Tuning an antibody Fv against the ribosomal silencing factor RsfS

A tryptophan, set on a strand near a helix bearing two tyrosines, is the most distinctive residue of the site examined here. The target was RsfS, a ribosomal silencing factor from Chloroflexota, and the binder was an antibody Fv. All structures and binding outcomes below were predicted, with no affinity measurements behind them.

Target sequence: MVHGLINSLEEKKAEDVVLLDLKDIAIFTDYFIICSGTSNRMLNSLVRSVRETAKKKFNIIGKKEGEPQDGWITLDYGDVVVHIFSPKNRAYYQLEKLWEKGRLLLKLK

Starting binder: VH: EVQLQQSGPELVKPGASVKMSCKASGYISTTSDINWVKQSHGKSLEWIGRIYPALGLTFYNQKFKGKATLTVDKSSRTAHMELRSLTSADSALYFCVRSTLSDRGVLIYWGQGTTVTVSS VL: DILLTQSPAILSVSPGERVSFSCRASQSIDDNLHWYQQRTNGSPRLVIKYATELASGIPSRFSGSGSGTDFTLSINSVESEDIADYYCQQGDFSSDTFGGGTKLEIK

Modelled complex:
């Protein structure tokens, strides 16, 4: 599932895609997928692509929180949480640095 | 227009616990943080802690670790703070406070406060 | 923890005078310093964000200056509605701190 969701983000040109393995340090999920989009339209496109892939290929409907105008949207699939950021919020929250004790499995430019 | 509605005043005995609530009555991002602030009789403000619901993370001022517990009920979008092992030093006005994702770290929306009075 | 020291504890001025509030950080916080007003029986209200930016709905007689460690809130001509306690605040992702406050009084 994780690989499929990452592919859907890459198809839509998501920036700075990161996969973190949190199984030994997180209390509510196993993986974070983190990425950026440079406009509200791009953020909306990324959300749509991930949700379509999750539903069509994996038969999973997650919980969406946040809106593109907020600059941070989460898609919660239980074992995987996808974080979609504006560049400004990506730089502020620095989730990969905060969770650096997790295992970095993938980093795409 | 965003307003934070906090639960009513509490009169409690030493050694007891109290749990107060905070709920927004307008649009605010569900990924934004929720803060709690204590105001003592001398008017000093102390940050108690912050919860990031989207991250599953809670941060506490070291003074309040073991005293305060912050939670959020996502289904009702209600934030809670529990104070335990109450003493007269815990008698204060307690605010819930929310920021926005455009003005990160700025305390923009303040509730009206919940007064806690611990009887001697 | 970053400490914020506000001085003086009390400012006592006549209407129409210029007044300045001081906040000093124990280490550089760049422009991440915010000012709040709290009137009697009210909740705190944002006045200045990021050291210099006037918050929405705040009169233009309020201004902020400074960066790094030394910050100033100013009221160019004090009005009676400005009687309040004033606090500075800073924070990062994991912690916030407040200054001890400065009370503004009218002589």
């Amino acid at each position: 599932m994780v690989h499929g969701l990452i592919n859907s983000l890459e198809e839509k040109k998501a920036e700075d895609v990161v996969l973190l393995d949190l199984k030994d340090i997180a209390i509510f999920t196993d993986y974070f997928i983190i990425c950026s989009g440079t406009s509200n339209r791009m953020l909306n496109s990324l959300v749509r692509s991930v949700r379509e892939t999750a539903k069509k290929k994996f038969n999973i409907i997650g919980k969406k929180e946040g809106e593109p105008q907020d600059g941070w949207i989460t898609l919660d699939y239980g074992d995987v949480v996808v974080h979609i950021f504006s560049p400004k919020n990506r730089a502020y929250y620095q989730l990969e640095k905060l969770w650096e004790k997790g295992r970095l499995l993938l980093k795409l430019k | 227009e965003v307003q934070l509605q906090q639960s009513g005043p509490e009169l409690v005995k030493p050694g007891a616990s109290v749990k107060m609530s905070c709920k927004a009555s307008g649009y605010i991002s569900t990924t934004s943080d929720i803060n709690w602030v204590k105001q003592s009789h001398g008017k000093s403000l102390e940050w108690i802690g912050r919860i990031y619901p989207a991250l599953g993370l809670t941060f506490y001022n070291q003074k309040f670790k073991g005293k305060a517990t912050l939670t959020v009920d996502k289904s009702s979008r209600t934030a809670h703070m529990e104070l335990r092992s109450l003493t007269s030093a815990d008698s204060a006005l307690y605010f819930c406070v929310r920021s926005t994702l455009s003005d990160r770290g700025v305390l923009i929306y303040w509730g009206q406060g919940t007064t806690v009075t611990v009887s001697s | 923890d970053i400490l914020l020291t506000q001085s003086p504890a009390i400012l006592s001025v006549s209407p129409g005078e210029r007044v300045s509030f001081s906040c000093r950080a124990s280490q550089s916080i760049d422009d991440n310093l915010h000012w709040y007003q709290q009137r009697t029986n009210g909740s705190p209200r944002l006045v200045i964000k990021y050291a210099t930016e006037l918050a929405s709905g705040i009169p233009s007689r309020f201004s902020g200056s400074g960066s790094g460690t030394d910050f100033t809130l100013s009221i160019n001509s004090v009005e009676s509605e400005d009687i309040a306690d004033y606090y500075c605040q800073q924070g990062d992702f994991s912690s916030d701190t407040f200054g001890g406050g400065t009370k503004l009084e009218i002589k």

Numbering runs sequentially along each chain, and binder residues are marked VH or VL. Each round mutated the template, meaning the best design so far. The starting template had no reliably modelled binding position.

The first round made VH L57->Q in CDR-H2, and binding was expected to decrease relative to the template. Neither version could be placed with confidence, so no contact explains the cost of this polar replacement. Leucine stayed.

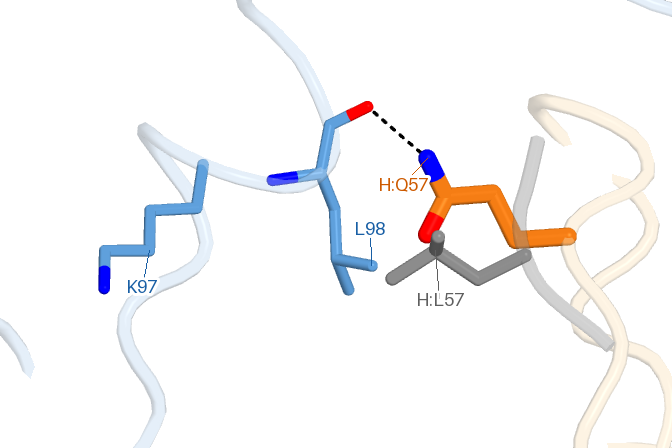
VH L57->Q near target K97 and L98, with the old binder laid onto the new pose, the old side chain gray, the new one orange and target residues blue. Here and below, any dashes link polar atoms that lie close in one sampled model; the text follows the consensus of the predictions, so the two can differ.

Following VH Y52->I, also in CDR-H2, the target was predicted to be bound better. The complex now took a credible pose, with isoleucine against target W72 and Y93. A compact, branched hydrocarbon plausibly fitted beside these rings more easily than tyrosine. This variant became the template.

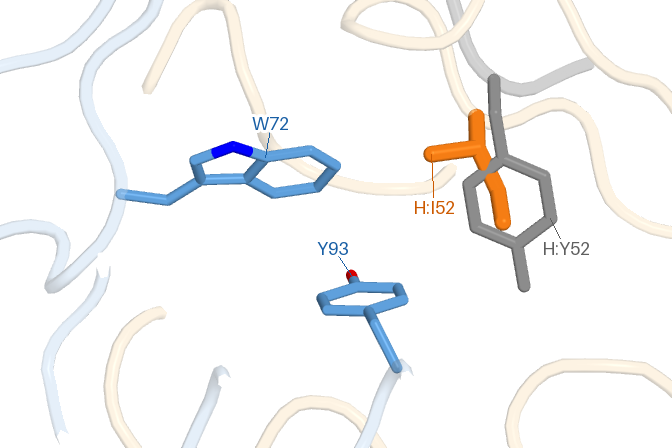
VH Y52->I beside target W72 and Y93.

The VH L101->P variant, modelled with the target, was seemingly a stronger binder. Both residues lay against target D70 from CDR-H3. The salt bridge from VH D103 to target K88 disappeared, as did the hydrogen bond from VH R104 to the target D70 backbone. The contacts therefore do not explain the gain, though proline may have stiffened the loop usefully. It was carried forward.

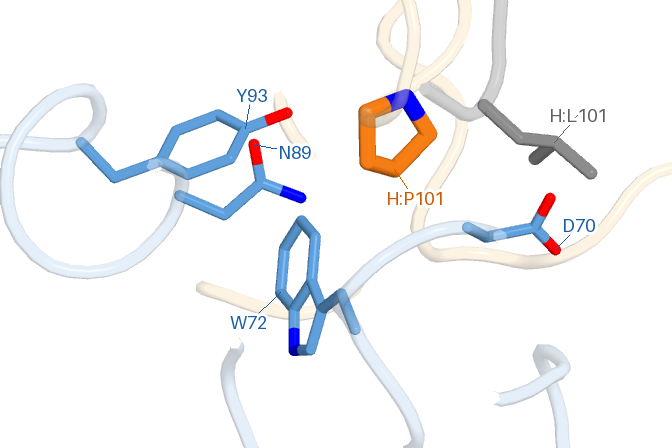
VH L101->P with target D70, W72, N89 and Y93, the old binder laid onto the new pose.

With VH T31->R in CDR-H1, binding was expected to fall sharply. Threonine had rested on target W72. Arginine kept that contact, reached target T74, formed a salt bridge with target D70 and hydrogen-bonded to the W72 backbone. These additions leave the loss unexplained, although confining a long, charged side chain can cost more than its bonds repay. Threonine was retained.

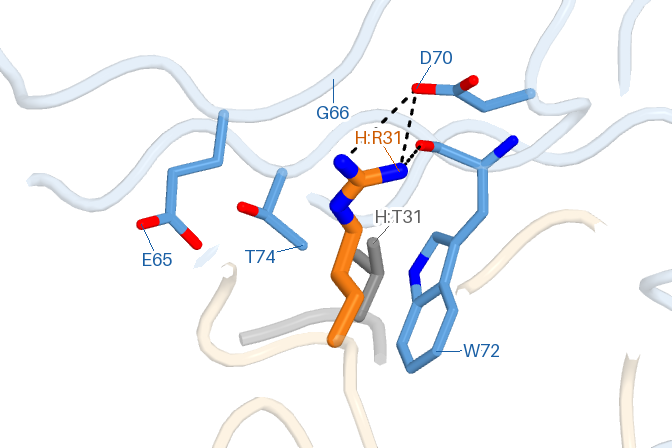
VH T31->R among target E65, G66, D70, W72 and T74.

After VL F93->T in CDR-L3, the target was predicted to be bound less well. Phenylalanine had covered target Y92, Y93 and Q94. Threonine kept both tyrosines, exchanged Q94 for L98 and hydrogen-bonded to the Y92 backbone. Across the interface, however, the VH T30 backbone lost its hydrogen bond to target E65, which may have outweighed the local gain. The template stood.

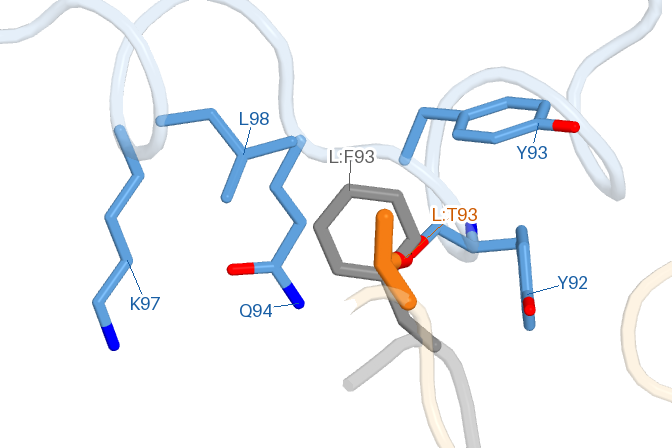
VL F93->T with target Y92, Y93, Q94, K97 and L98.

The neighbouring VL D92->Y variant appeared to be a weaker binder in the model and was set aside. Aspartate and tyrosine alike only grazed target Y92, so the ring gained no useful packing, and the contacts offer no cause for the decline.

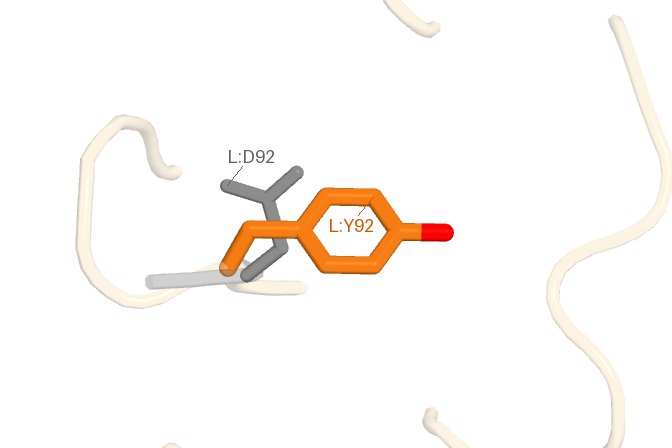
VL D92->Y, with no target residue close enough to be drawn.

Once VH L55->F was introduced in CDR-H2, expected binding dropped steeply. Leucine had nestled against target W72, Y93 and L95, whereas phenylalanine met W72, T74 and H83 in a shifted pose. VH S29 and VH R50 gained hydrogen bonds to target D70 and Y92. But VH A54 left target W72, VH L57 left target L98, the VH T30 backbone bond to target E65 broke, and VH K74 approached the like charge of target K63. The ring was probably too bulky for leucine's niche, and leucine was kept.

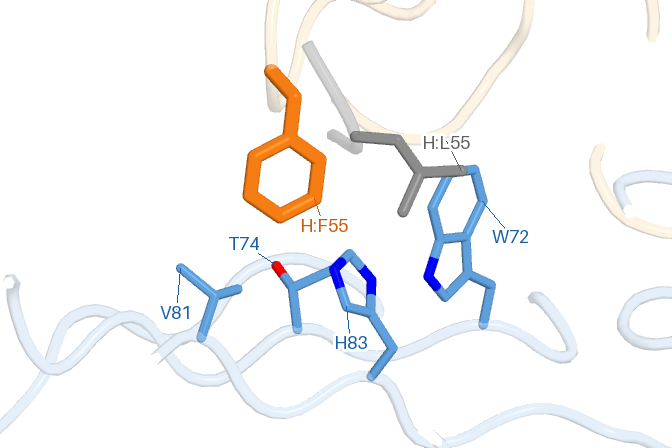
VH L55->F with target W72, T74, V81 and H83, the old binder laid onto the new pose.

Following VH S102->T in CDR-H3, the target was predicted to be bound about as well as before. Serine had brushed target D70, while threonine's backbone hydrogen-bonded to target K88. The new bond brought no clear benefit, and serine remained.

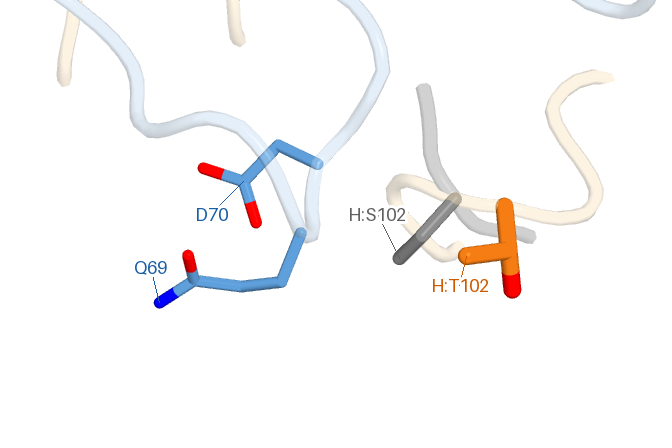
VH S102->T near target Q69 and D70.

The VH A54->T + VH P101->K variant was modelled as a much weaker binder and was discarded. Alanine had contacted target W72 and proline target D70, but the double mutant had no dependable pose. Crowding at the tryptophan or a loosened CDR-H3 could be responsible, and the pairing prevents telling which.

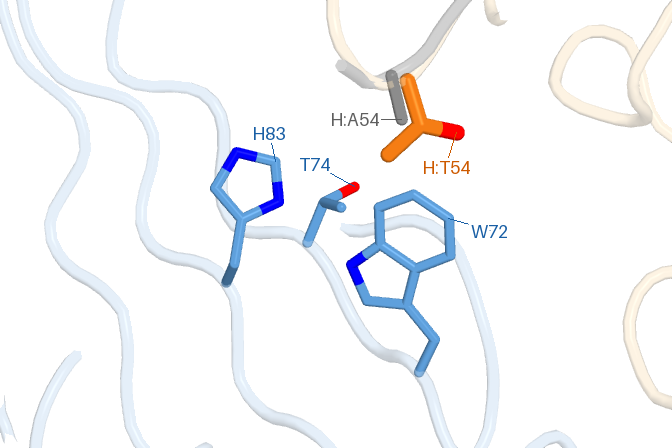
VH A54->T, one of the two mutations, near target W72, T74 and H83.

With VL F93->W, binding was expected to decrease greatly. Like threonine earlier, tryptophan contacted target Y92, Y93 and L98 instead of Y92, Y93 and Q94. The VH D103 salt bridge to target K88 and the VH R104 bond to the target D70 backbone both returned, yet did not rescue it. The contacts give no clear reason for so large a loss, and the template was unchanged.

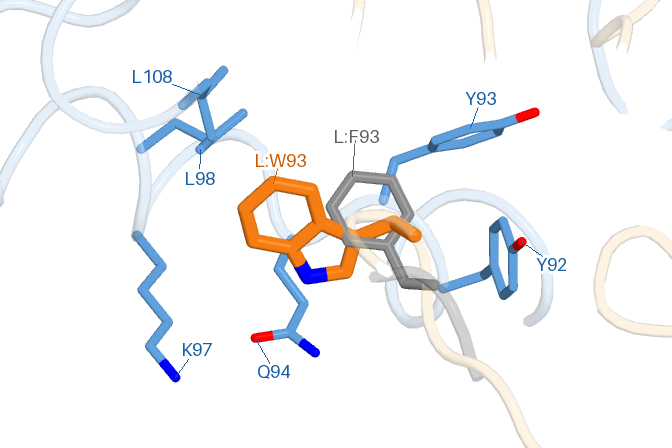
VL F93->W with target Y92, Y93, Q94, K97, L98 and L108.

After VH S29->H in CDR-H1, the target was predicted to be bound about equally well. Both side chains merely skimmed target E65 and G66, suggesting a peripheral position with room to spare. Histidine was not adopted.

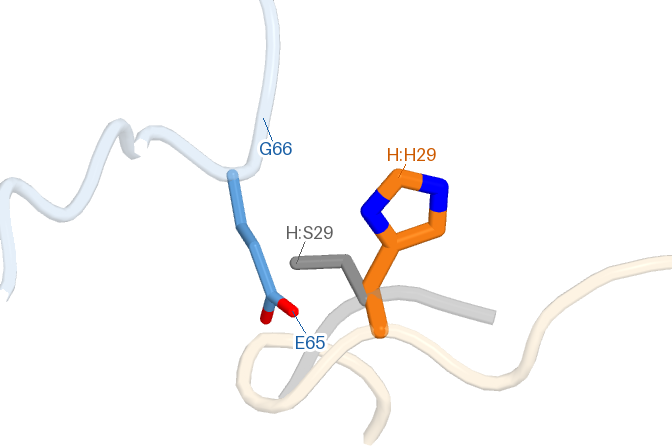
VH S29->H near target E65 and G66.

The VH T31->H variant, modelled in the complex, seemed a weaker binder. Histidine extended threonine's contact with target W72 to E65 and T74, hydrogen-bonding to the latter. Meanwhile the VH T30 backbone lost its bond to target E65, and VL F93 left target Q94. As with arginine, a larger residue touched more without helping, so threonine stayed.

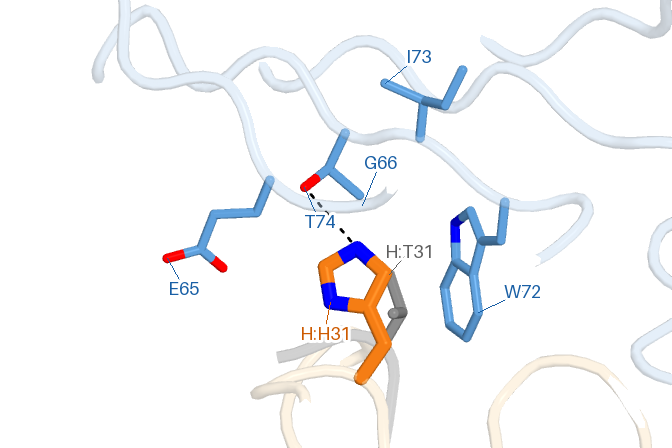
VH T31->H among target E65, G66, W72, I73 and T74.

Once VH R104->P + VL F93->G was considered, binding was expected to increase greatly. In CDR-H3, proline kept arginine's contacts with target N89 and Y92 and added K88. Glycine gave up phenylalanine's packing and only brushed target Y92. VH R50 gained a hydrogen bond to that tyrosine, and VH S102 formed a backbone-to-backbone bond with target D70. A stiffer loop and less bulk may have let the Fv settle better, but neither mutation was tested alone. Both entered the template.

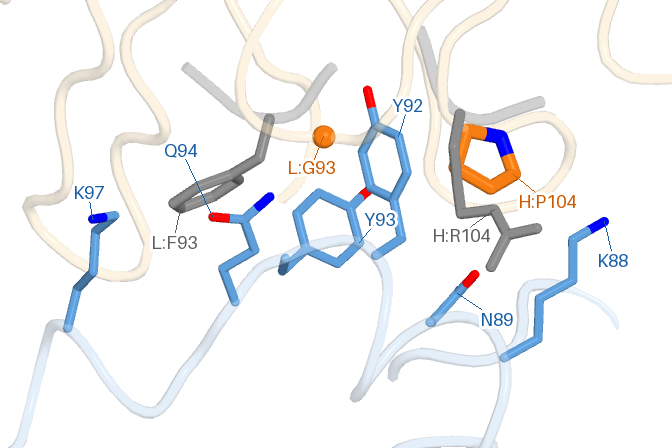
VH R104->P + VL F93->G with target K88, N89, Y92, Y93, Q94 and K97.

Following VH S29->D + VH I52->L, the target was predicted to be bound far worse. Serine had grazed target E65 and isoleucine had leaned on target Y93, but the variant could not be placed reliably. Aspartate may have repelled the glutamate, or leucine's different branching may have spoiled the fit. Neither mutation was kept.

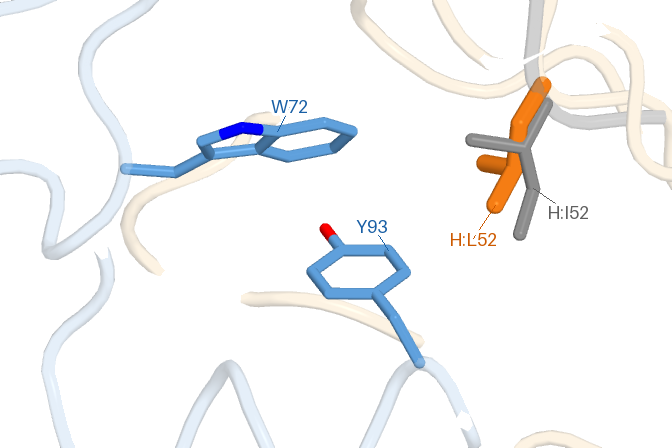
VH I52->L, one of the two mutations, near target W72 and Y93, with the variant laid onto the earlier design's pose.

The VH L57->F variant was, by the model, a far weaker binder. Leucine had lain against target L98 and K101, while phenylalanine met target F28, F32, W72, H83 and L95 as the pose moved. VH Y27 and the VH T30 backbone lost their bonds to target E65, and VH A54 left target W72, although VH Y27 and VH S29 now bonded to target D70. The ring seems to have found a hydrophobic patch at the expense of the wider interface. Leucine remained.

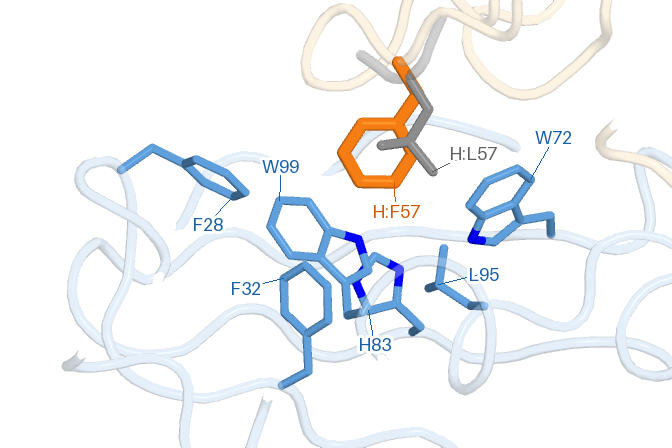
VH L57->F with target F28, F32, W72, H83, L95 and W99, the old binder laid onto the new pose.

With VH T31->V, binding was expected to decline sharply. Valine still met target W72 and added E65, but the hydrogen bonds from VH Y27 and the VH T30 backbone to E65 vanished, and VH L57 left target K101. Since valine resembles threonine with a methyl replacing the hydroxyl, the position apparently needed polarity as well as small size. Threonine was preserved.

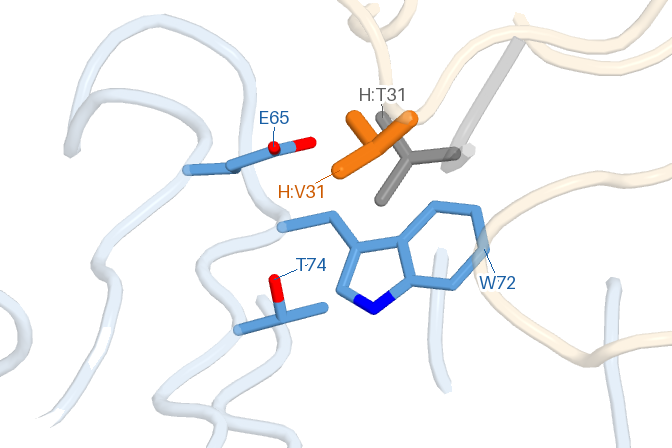
VH T31->V beside target E65, W72 and T74.

After VH D33->Y + VH P104->Y, the target was predicted to be bound much more weakly. The CDR-H1 aspartate had lightly touched target Y92 and Y93, and proline had sat against target K88, N89 and Y92. No trustworthy pose remained. Either ring might have crowded this helix, and the pair was rejected.

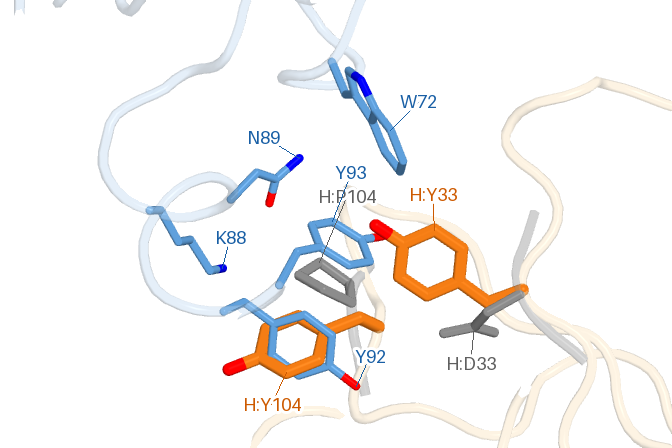
VH D33->Y + VH P104->Y near target W72, K88, N89, Y92 and Y93, with the variant laid onto the earlier design's pose.

The best design thus combined VH Y52->I + VH L101->P + VH R104->P + VL F93->G. It had a confidently modelled interface and was predicted to bind far better than the start.

Final binder: VH: EVQLQQSGPELVKPGASVKMSCKASGYISTTSDINWVKQSHGKSLEWIGRIIPALGLTFYNQKFKGKATLTVDKSSRTAHMELRSLTSADSALYFCVRSTPSDPGVLIYWGQGTTVTVSS VL: DILLTQSPAILSVSPGERVSFSCRASQSIDDNLHWYQQRTNGSPRLVIKYATELASGIPSRFSGSGSGTDFTLSINSVESEDIADYYCQQGDGSSDTFGGGTKLEIK

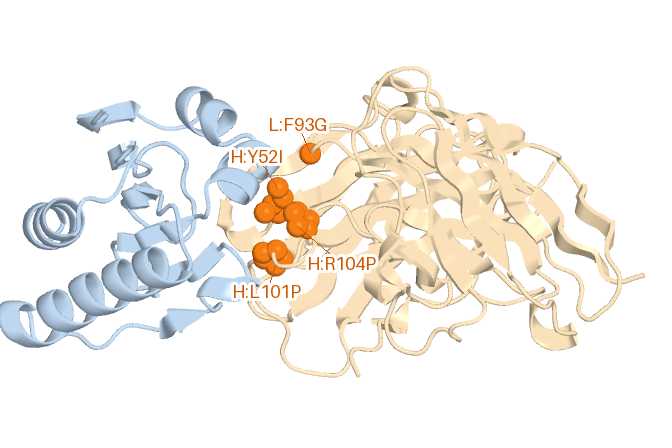
The whole final complex, with the target pale blue, the binder pale orange and side chains that differ from the start shown as orange spheres.

For this target, the predictions favored compact side chains around its aromatic residues. Target W72 was met by a small, polar threonine at VH 31, alanine at VH 54 and leucine at VH 55. Isoleucine at VH 52 joined that leucine on target Y93, and leucine at VH 57 covered target L98 and K101. Prolines at VH 101 and VH 104 fitted against target D70, W72 and the helix carrying K88, N89 and Y92, with glycine at VL 93 favored in partnership with the second proline. Hydrogen bonds completed the interface, from VH Y27 and VH T30 to target E65, from VH R50 to target Y92, and from the VH P101 and VH S102 backbones to target N89 and D70, respectively.

The predictions disfavored phenylalanine at VH 55 or VH 57, glutamine at VH 57, larger or nonpolar replacements at VH 31, tyrosine at VL 92, and threonine or tryptophan at VL 93. Extra contacts or salt bridges were no guarantee of better predicted binding, and every variant seen to lose the VH T30 backbone bond to target E65 fared worse.